Client: How does a small protein grip a site where acidic side chains, comfortable in water, flank a modest hydrophobic patch? My target is a DinB-like domain-containing protein from Chloroflexota.

Target sequence: MNKTDVLETIRSAHTSLEDLLAPLSERQFCTATLEGQRSIKDILAHIAAWERLCADSIAELVHGELPSLPAEDDDTRNEQILLENRDRSLHEVQGDFRDAYQQLLRQVGVLFQTLPEEDLNDPHRFPWLEGHSLLAFIAGNSYDHYGEHAEQIRAWLHASKVQE

Starting minibinder: SENEVEFSYREFRKIKREFIRLYRKVKPEATKEEALEEFRKFYKELKKDKEVKEFNLELIKKKFLKFIQ

A model of the two together, with the target as the first chain:
Amino acid sequence: MNKTDVLETIRSAHTSLEDLLAPLSERQFCTATLEGQRSIKDILAHIAAWERLCADSIAELVHGELPSLPAEDDDTRNEQILLENRDRSLHEVQGDFRDAYQQLLRQVGVLFQTLPEEDLNDPHRFPWLEGHSLLAFIAGNSYDHYGEHAEQIRAWLHASKVQE
Amino acid sequence: SENEVEFSYREFRKIKREFIRLYRKVKPEATKEEALEEFRKFYKELKKDKEVKEFNLELIKKKFLKFIQ
């Protein structure tokens, strides 16, 4: 994909997720899933946290620095994100969800003004990405991430209606 | 030109995490660096494996249990 297509895909996937969330009540946001572990509110905080990691990594790279990546594994980090955000109000988490997305878009825009598409697509250009391109890293923390959790949320909502 | 599967960044991280966890469980004396080196060998072979046409964690787990025997 070219730069314009990537930005369009990010916006489209995020809009699709927002459309899924728009009719939900506060109770639906805050009720634990069928798995009994996470609510939709917890998922929003989780998405926002990974968007910020991505945006911060991009900002560091644009400034000629090596991104400060987490030392701990993803499961440990995900648990930290959950514990740090679980007691925040829905209103605060919804604001965070919106703000983290705008931060990511801003930093991707700056990155796209900084690097040519050839560098963005090169899986070997950035060794800290372990054989993946910068565009793959962005996709994994944006539109692929939104899509994965949108599917998860749809499954939870369907199962909750059946369980009633 | 070759029939190598491509994994997304998210899929790659899931595979890496599961490999490192299982490898160090089987070989608790292994250093983090040794486990990572073995993961790179495994991952290269996984991408060439004709049974692996897409991301399927159950199938991939079977492959790395066989790899680390």
């Amino acid at each position: 994909m070219n730069k314009t297509d990537v930005l369009e895909t990010i916006r489209s996937a995020h809009t699709s997720l927002e459309d899924l969330l728009a009719p939900l009540s506060e109770r639906q946001f805050c009720t634990a899933t069928l798995e009994g572990q996470r609510s939709i509110k917890d998922i929003l905080a989780h998405i926002a946290a990974w968007e910020r990691l991505c945006a911060d990594s991009i900002a560091e790279l644009v400034h000629g620095e090596l991104p400060s990546l987490p030392a701990e594994d993803d499961d440990t980090r995900n648990e930290q994100i959950l514990l740090e955000n679980r007691d925040r109000s829905l209103h605060e988490v919804q604001g965070d969800f919106r703000d983290a997305y705008q931060q990511l878009l801003r930093q991707v825009g700056v990155l796209f003004q900084t690097l040519p598409e050839e560098d963005l697509n090169d899986p070997h250009r950035f060794p800290w990405l372990e054989g993946h391109s910068l565009l793959a890293f962005i996709a994994g923390n944006s539109y692929d991430h939104y899509g994965e959790h949108a599917e998860q949320i749809r499954a939870w909502l369907h199962a909750s209606k059946v369980q009633e | 030109s070759e029939n190598e599967v491509e994994f997304s960044y998210r899929e790659f991280r899931k595979i890496k995490r599961e490999f490192i966890r299982l490898y160090r469980k089987v070989k608790p004396e292994a250093t983090k660096e040794e486990a990572l080196e073995e993961f790179r060998k495994f991952y290269k072979e996984l991408k060439k494996d004709k049974e692996v046409k897409e991301f399927n964690l159950e199938l991939i787990k079977k492959k790395f249990l066989k790899f680390i025997q």

Consultant: Every structure and binding verdict here comes from prediction, not measurement. The binder's first helix lays Y9 and F12 against the target around H132, while R10, R13, K14, K16 and R17 pair with acidic residues. The binder has 69 residues, and every target residue we discuss is numbered 70 or higher.

Client: Round one changes F to K at position 12, whose ring rests on target E130 and H132. How should it rank against the start?

Consultant: Far below it in predicted binding. No reliable docking emerges. Lysine could pair with E130, but that apparently cannot replace the ring's packing. The start remains the incumbent, the best design so far and the base for the next change.

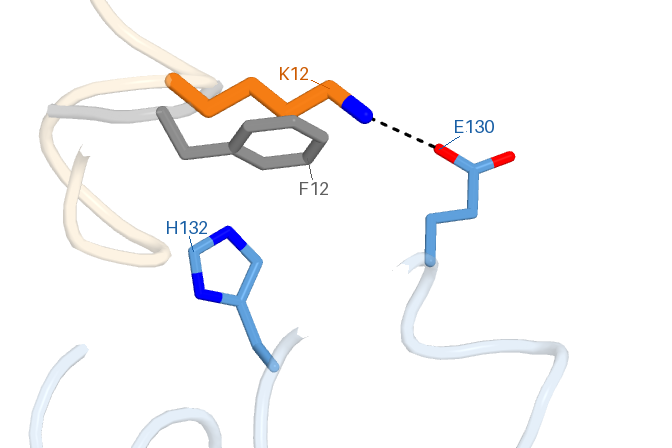
F to K at position 12 beside target E130 and H132, with the old side chain gray, the new orange and target residues blue. Here and below, any dashes link polar atoms that lie close in one sampled model; the text goes by what most predictions agree on, which may be fewer bonds.

Client: I'm worried Y to T at position 9 might wreck binding, since tyrosine touches target H132, A136 and F137. Should I be?

Consultant: Yes, binding is predicted to worsen sharply, and the binder's placement becomes uncertain. Threonine is probably too short to cover this patch.

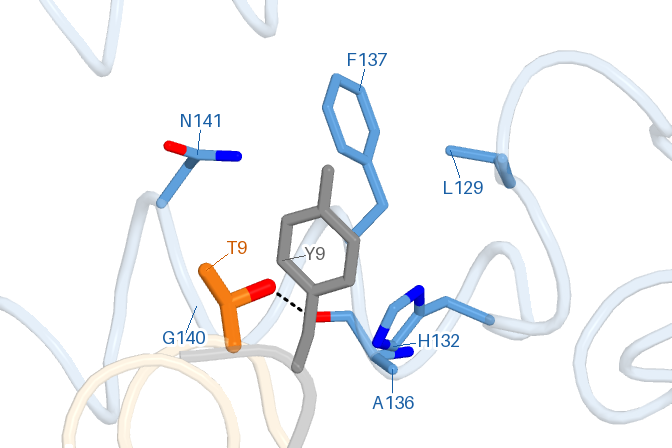
Y to T at position 9, with target H132, A136 and F137.

Client: Tell me if Y to W at position 9, facing those same residues, compromises binding.

Consultant: It doesn't; it strengthens predicted binding. Tryptophan meets target L129, H132, F137 and G140, while binder Y43 gains packing and a hydrogen bond with H132. The broader ring likely covers the patch better. This becomes the incumbent.

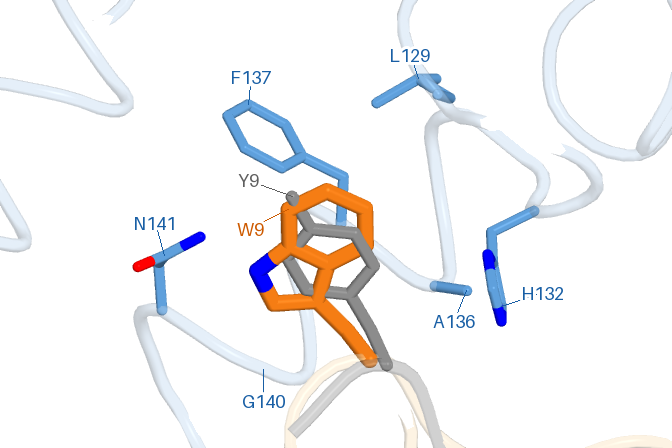
Y to W at position 9, with target L129, H132, F137 and G140.

Client: Where does F to K at position 39 rank? That second-helix phenylalanine has no lasting target contact.

Consultant: Far below the incumbent in modelled binding, with no dependable bound arrangement. The phenylalanine may support the binder's own core, where a charge would be costly.

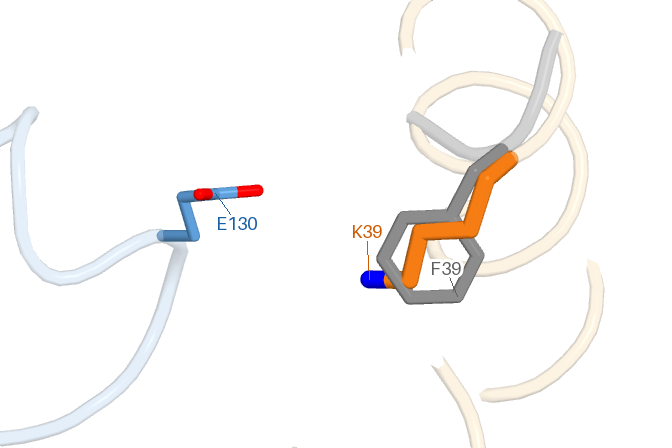
F to K at position 39, overlaid on the earlier design's pose, with target E130.

Client: Binder R10 hydrogen-bonds to the target's G140 backbone, forms a salt bridge with E148, and lies against both, plus D144 and H145. Should R to H at position 10 worry me?

Consultant: Yes, expected binding drops steeply, and no convincing complex forms. Histidine, shorter and mostly neutral, probably cannot serve both the backbone and the acid.

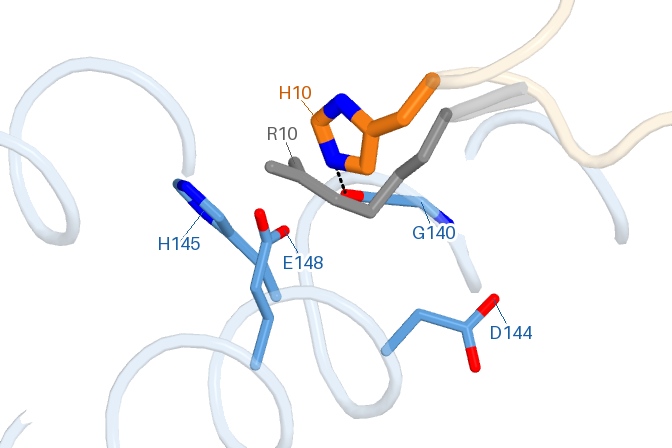
R to H at position 10, with target G140, D144, H145 and E148.

Client: Does S to N at position 8 compromise binding? This loop serine only grazes target H132.

Consultant: Yes, predicted binding is compromised. Asparagine grazes H132 too, so the contacts don't explain the loss.

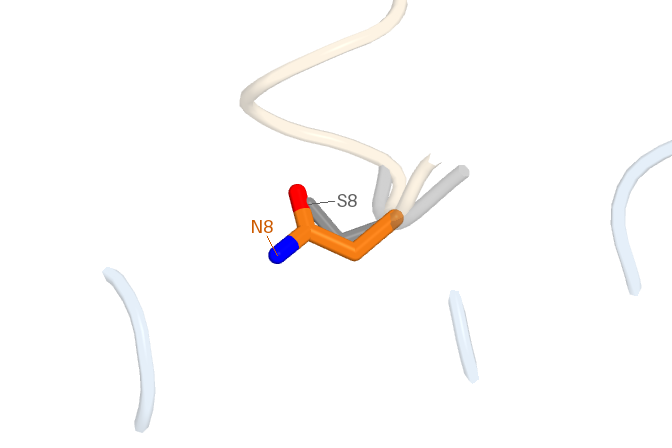
S to N at position 8, with no target residue near enough to draw.

Client: How would you rank K to I at position 47, where the second helix just brushes target G131?

Consultant: Level with the incumbent in computed binding. That touch fades, as do binder Y43's contacts with H132, while binder R17 gains a salt bridge to target D74. These shifts may cancel. Lysine stays.

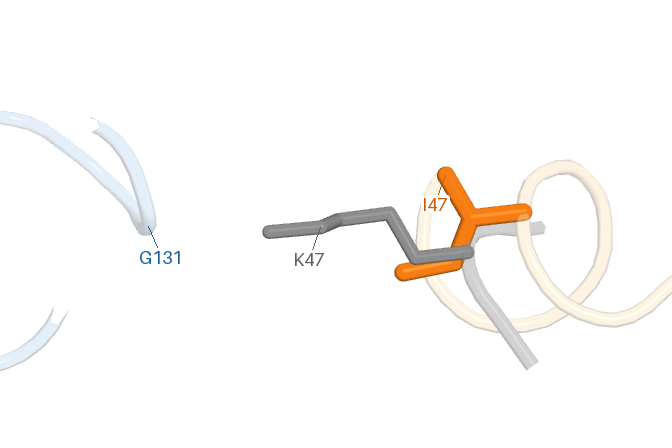
K to I at position 47, with target G131.

Client: Might A to I at position 35 wreck binding? The alanine sits in the second helix without steadily touching the target.

Consultant: No, it is predicted to enhance it. Isoleucine makes no steady contact either, but binder R24 gains a salt bridge to target D73. Fuller internal packing may position the helices better. The change joins W9 in the incumbent.

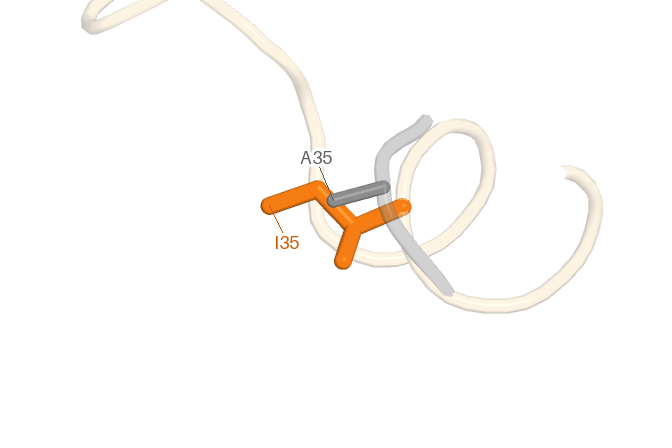
A to I at position 35, with no target residue within drawing range.

Client: Tell me if F to W at position 12, against target E130 and H132, hurts binding.

Consultant: Yes, modelled binding is severely compromised. Tryptophan touches the same residues, so contacts alone give no reason. Perhaps this spot cannot comfortably seat a larger ring.

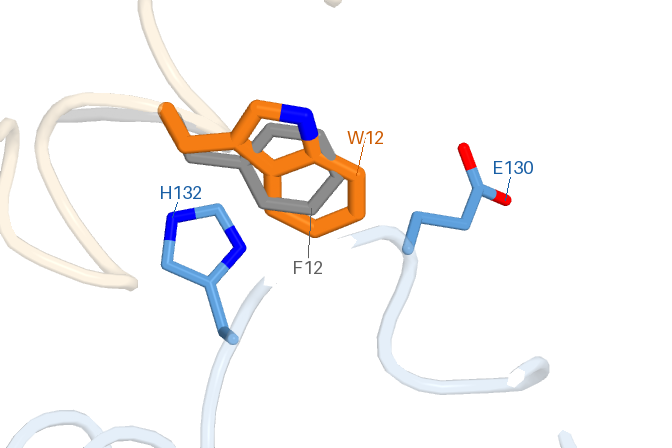
F to W at position 12, with target E130 and H132.

Client: Binder K32, in the second helix, hydrogen-bonds to the target's A71 backbone. Where does K to I at position 32 rank?

Consultant: About level in predicted binding, so the incumbent stands. Isoleucine has no persistent target contact, suggesting the lost hydrogen bond contributes little.

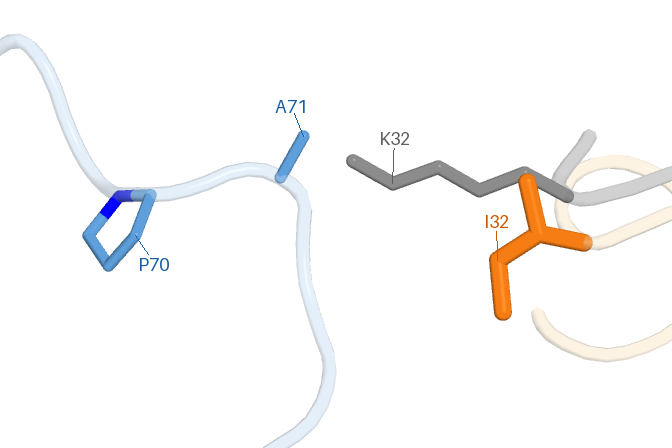
K to I at position 32, with target P70 and A71.

Client: Should I worry about R to K at position 13, given arginine's salt bridge to target D74?

Consultant: No, it seems to leave predicted binding alone. Lysine keeps the bridge, so positive charge may suffice, although binder W9 loses touch with A136, and R10 loses its G140 hydrogen bond and D144 packing. Arginine stays.

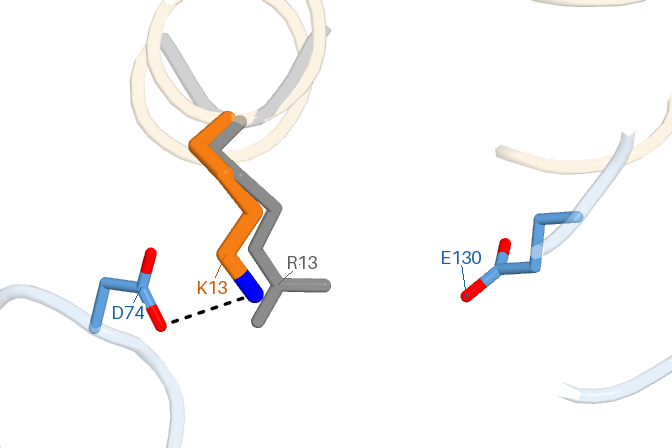
R to K at position 13, with target D74 and E130.

Client: Does R to P at position 10 compromise binding? Arginine engages target G140, D144, H145 and E148.

Consultant: Yes, computed binding suffers badly, with no trustworthy placement. Proline removes the charged side chain and probably disturbs the first helix too.

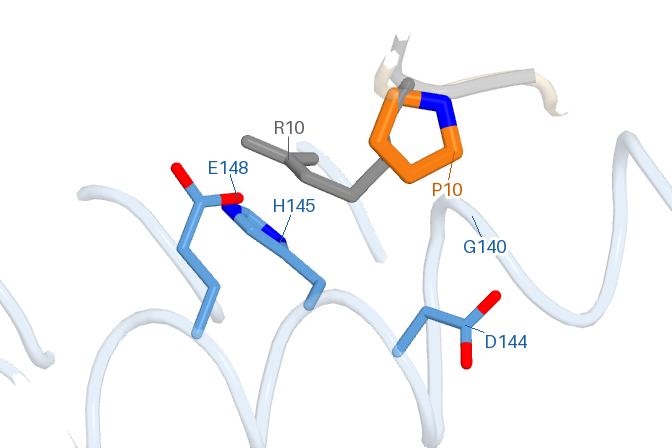
R to P at position 10, with target G140, D144, H145 and E148.

Client: Starting from those same contacts, how does R to Q at position 10 rank?

Consultant: Far below the incumbent in expected binding. Glutamine lies against target G140 and D144 and hydrogen-bonds to E148, while binder W9 loses A136. A neutral hydrogen bond seems a poor substitute for the salt bridge and backbone bond.

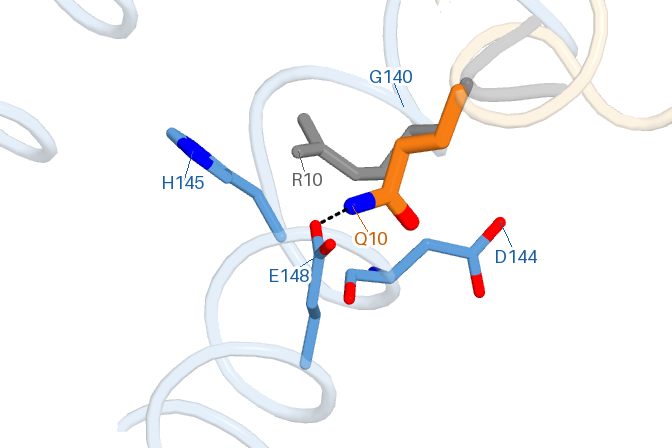
R to Q at position 10, with target G140, D144, H145 and E148.

Client: Binder W9 now covers target L129, H132, A136, F137 and G140. Is W to N at position 9 cause for concern?

Consultant: Yes, binding is predicted to worsen greatly, and docking becomes unreliable. As with threonine, a small polar side chain likely leaves the hydrophobic patch uncovered.

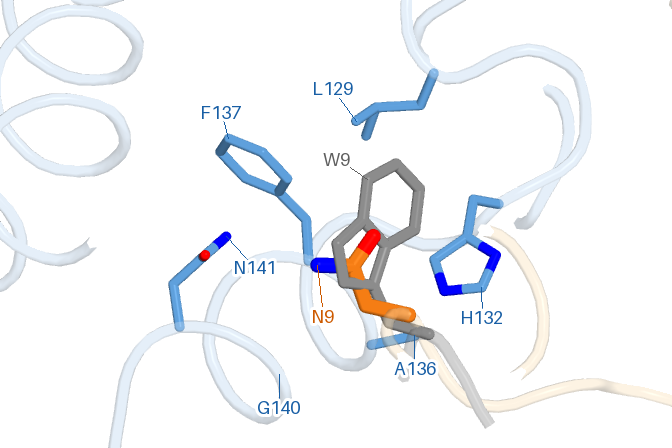
W to N at position 9, with target L129, H132, A136 and F137.

Client: Tell me if R to E at position 10 compromises binding, given arginine's hold on target G140 and E148.

Consultant: Yes, predicted binding is heavily compromised. No credible bound position appears, plausibly because glutamate faces repulsion from target D144 and E148.

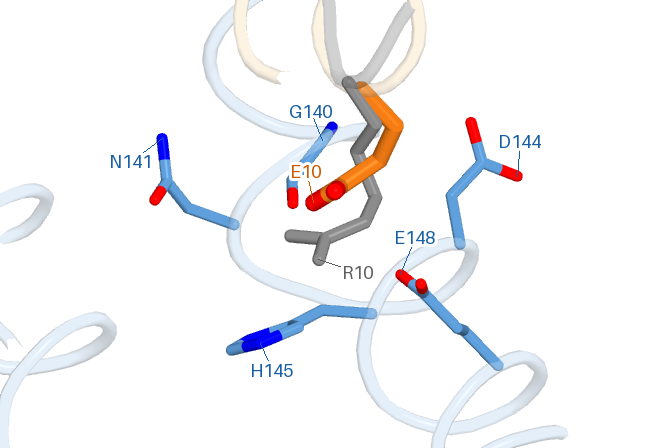
R to E at position 10, with target G140, D144 and E148.

Client: How should K to L at position 32 rank? Lysine still bonds to the target's A71 backbone.

Consultant: Above the incumbent in modelled binding, so it is carried forward. Leucine settles against target E72 and D73, although binder R17 loses its bridge to D75. Acidic residues also offer carbon surface, and leucine's shape may reach it where isoleucine's doesn't.

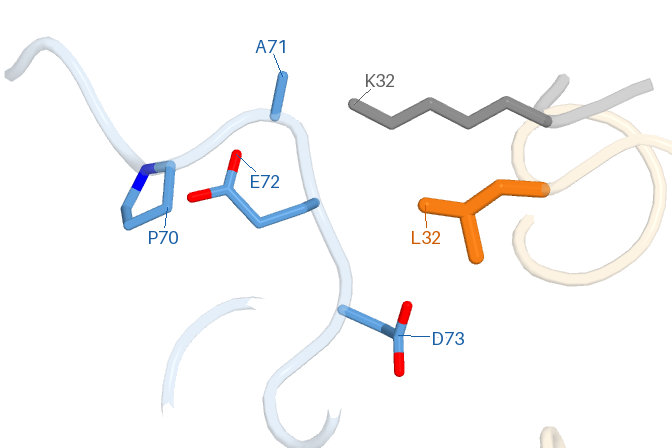
K to L at position 32, with target A71, E72 and D73.

Client: Need I worry about S to T at position 8, where serine skims target H132?

Consultant: No, expected binding is about unchanged. Threonine skims H132 as well, and may be tolerated better than asparagine because it keeps a small hydroxyl side chain. Serine stays.

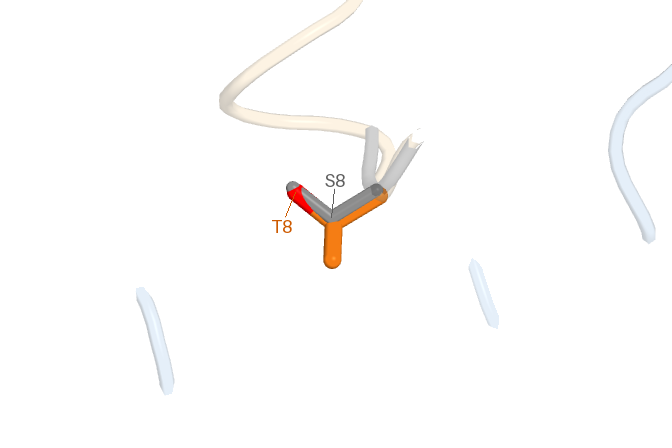
S to T at position 8, with no target residue close enough to show.

Client: Does F to M at position 64 compromise binding? This third-helix residue has no regular target contact.

Consultant: No, predicted binding is intact, though no better, so phenylalanine stays. Methionine likewise doesn't engage the target and probably serves a similar hydrophobic role within the binder.

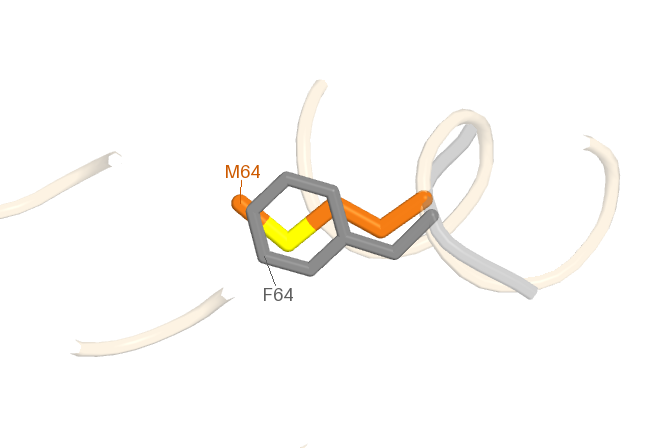
F to M at position 64, with no target residue nearby to draw.

Client: This round puts R to Q at position 10 into the L32 incumbent, where arginine bonds to target G140 and E148 and touches H145. How does it rank?

Consultant: Below the incumbent in predicted binding. Glutamine touches G140 and hydrogen-bonds to E148. Binder W9 loses A136, and R17 trades its D74 bridge for packing against D75. The missing charge and backbone bond again seem the likely cost.

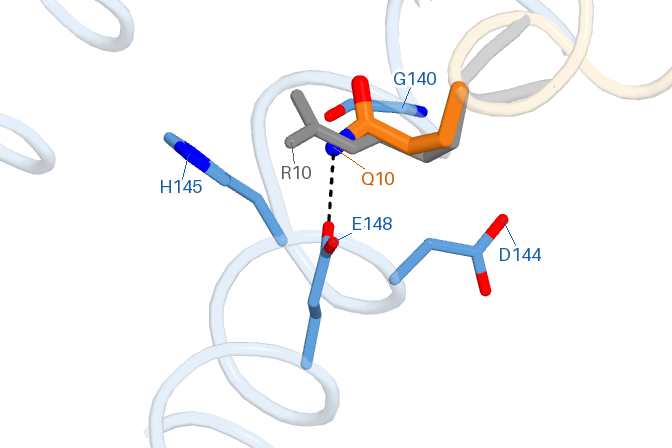
R to Q at position 10, with target G140, H145 and E148.

Client: Which design is best overall?

Consultant: The one combining Y to W at position 9, A to I at position 35 and K to L at position 32. It is predicted to bind far better than the start, with a confidently modelled interface.

Its sequence: SENEVEFSWREFRKIKREFIRLYRKVKPEATLEEILEEFRKFYKELKKDKEVKEFNLELIKKKFLKFIQ

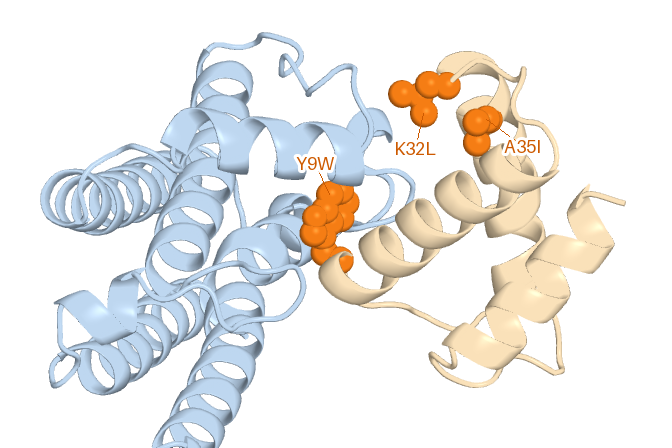
The whole final complex, with the target pale blue, the binder pale orange and side chains differing from the start as orange spheres.

Client: So what does this target want from a binder?

Consultant: The predictions favor a first helix with tryptophan at 9 over the target's patch around L129 and F137, phenylalanine at 12 against E130 and H132, and arginine at 10 linking the G140 backbone to E148. Around these, the favored design meets target acids with positive charges: R13 and R17 with D74, K14 with E148, K16 with E130, R21 with D75 and R24 with D73. Lysine also serves at 13.

On the second helix, the predictions favor leucine at 32 against the target's acidic loop, with Y43 meeting H132, and I35 and F39 probably supporting the fold. They argue against small polar residues at 9, lysine or tryptophan at 12, asparagine at 8, lysine at 39, and giving up arginine at 10 for histidine, proline, glutamine or glutamate.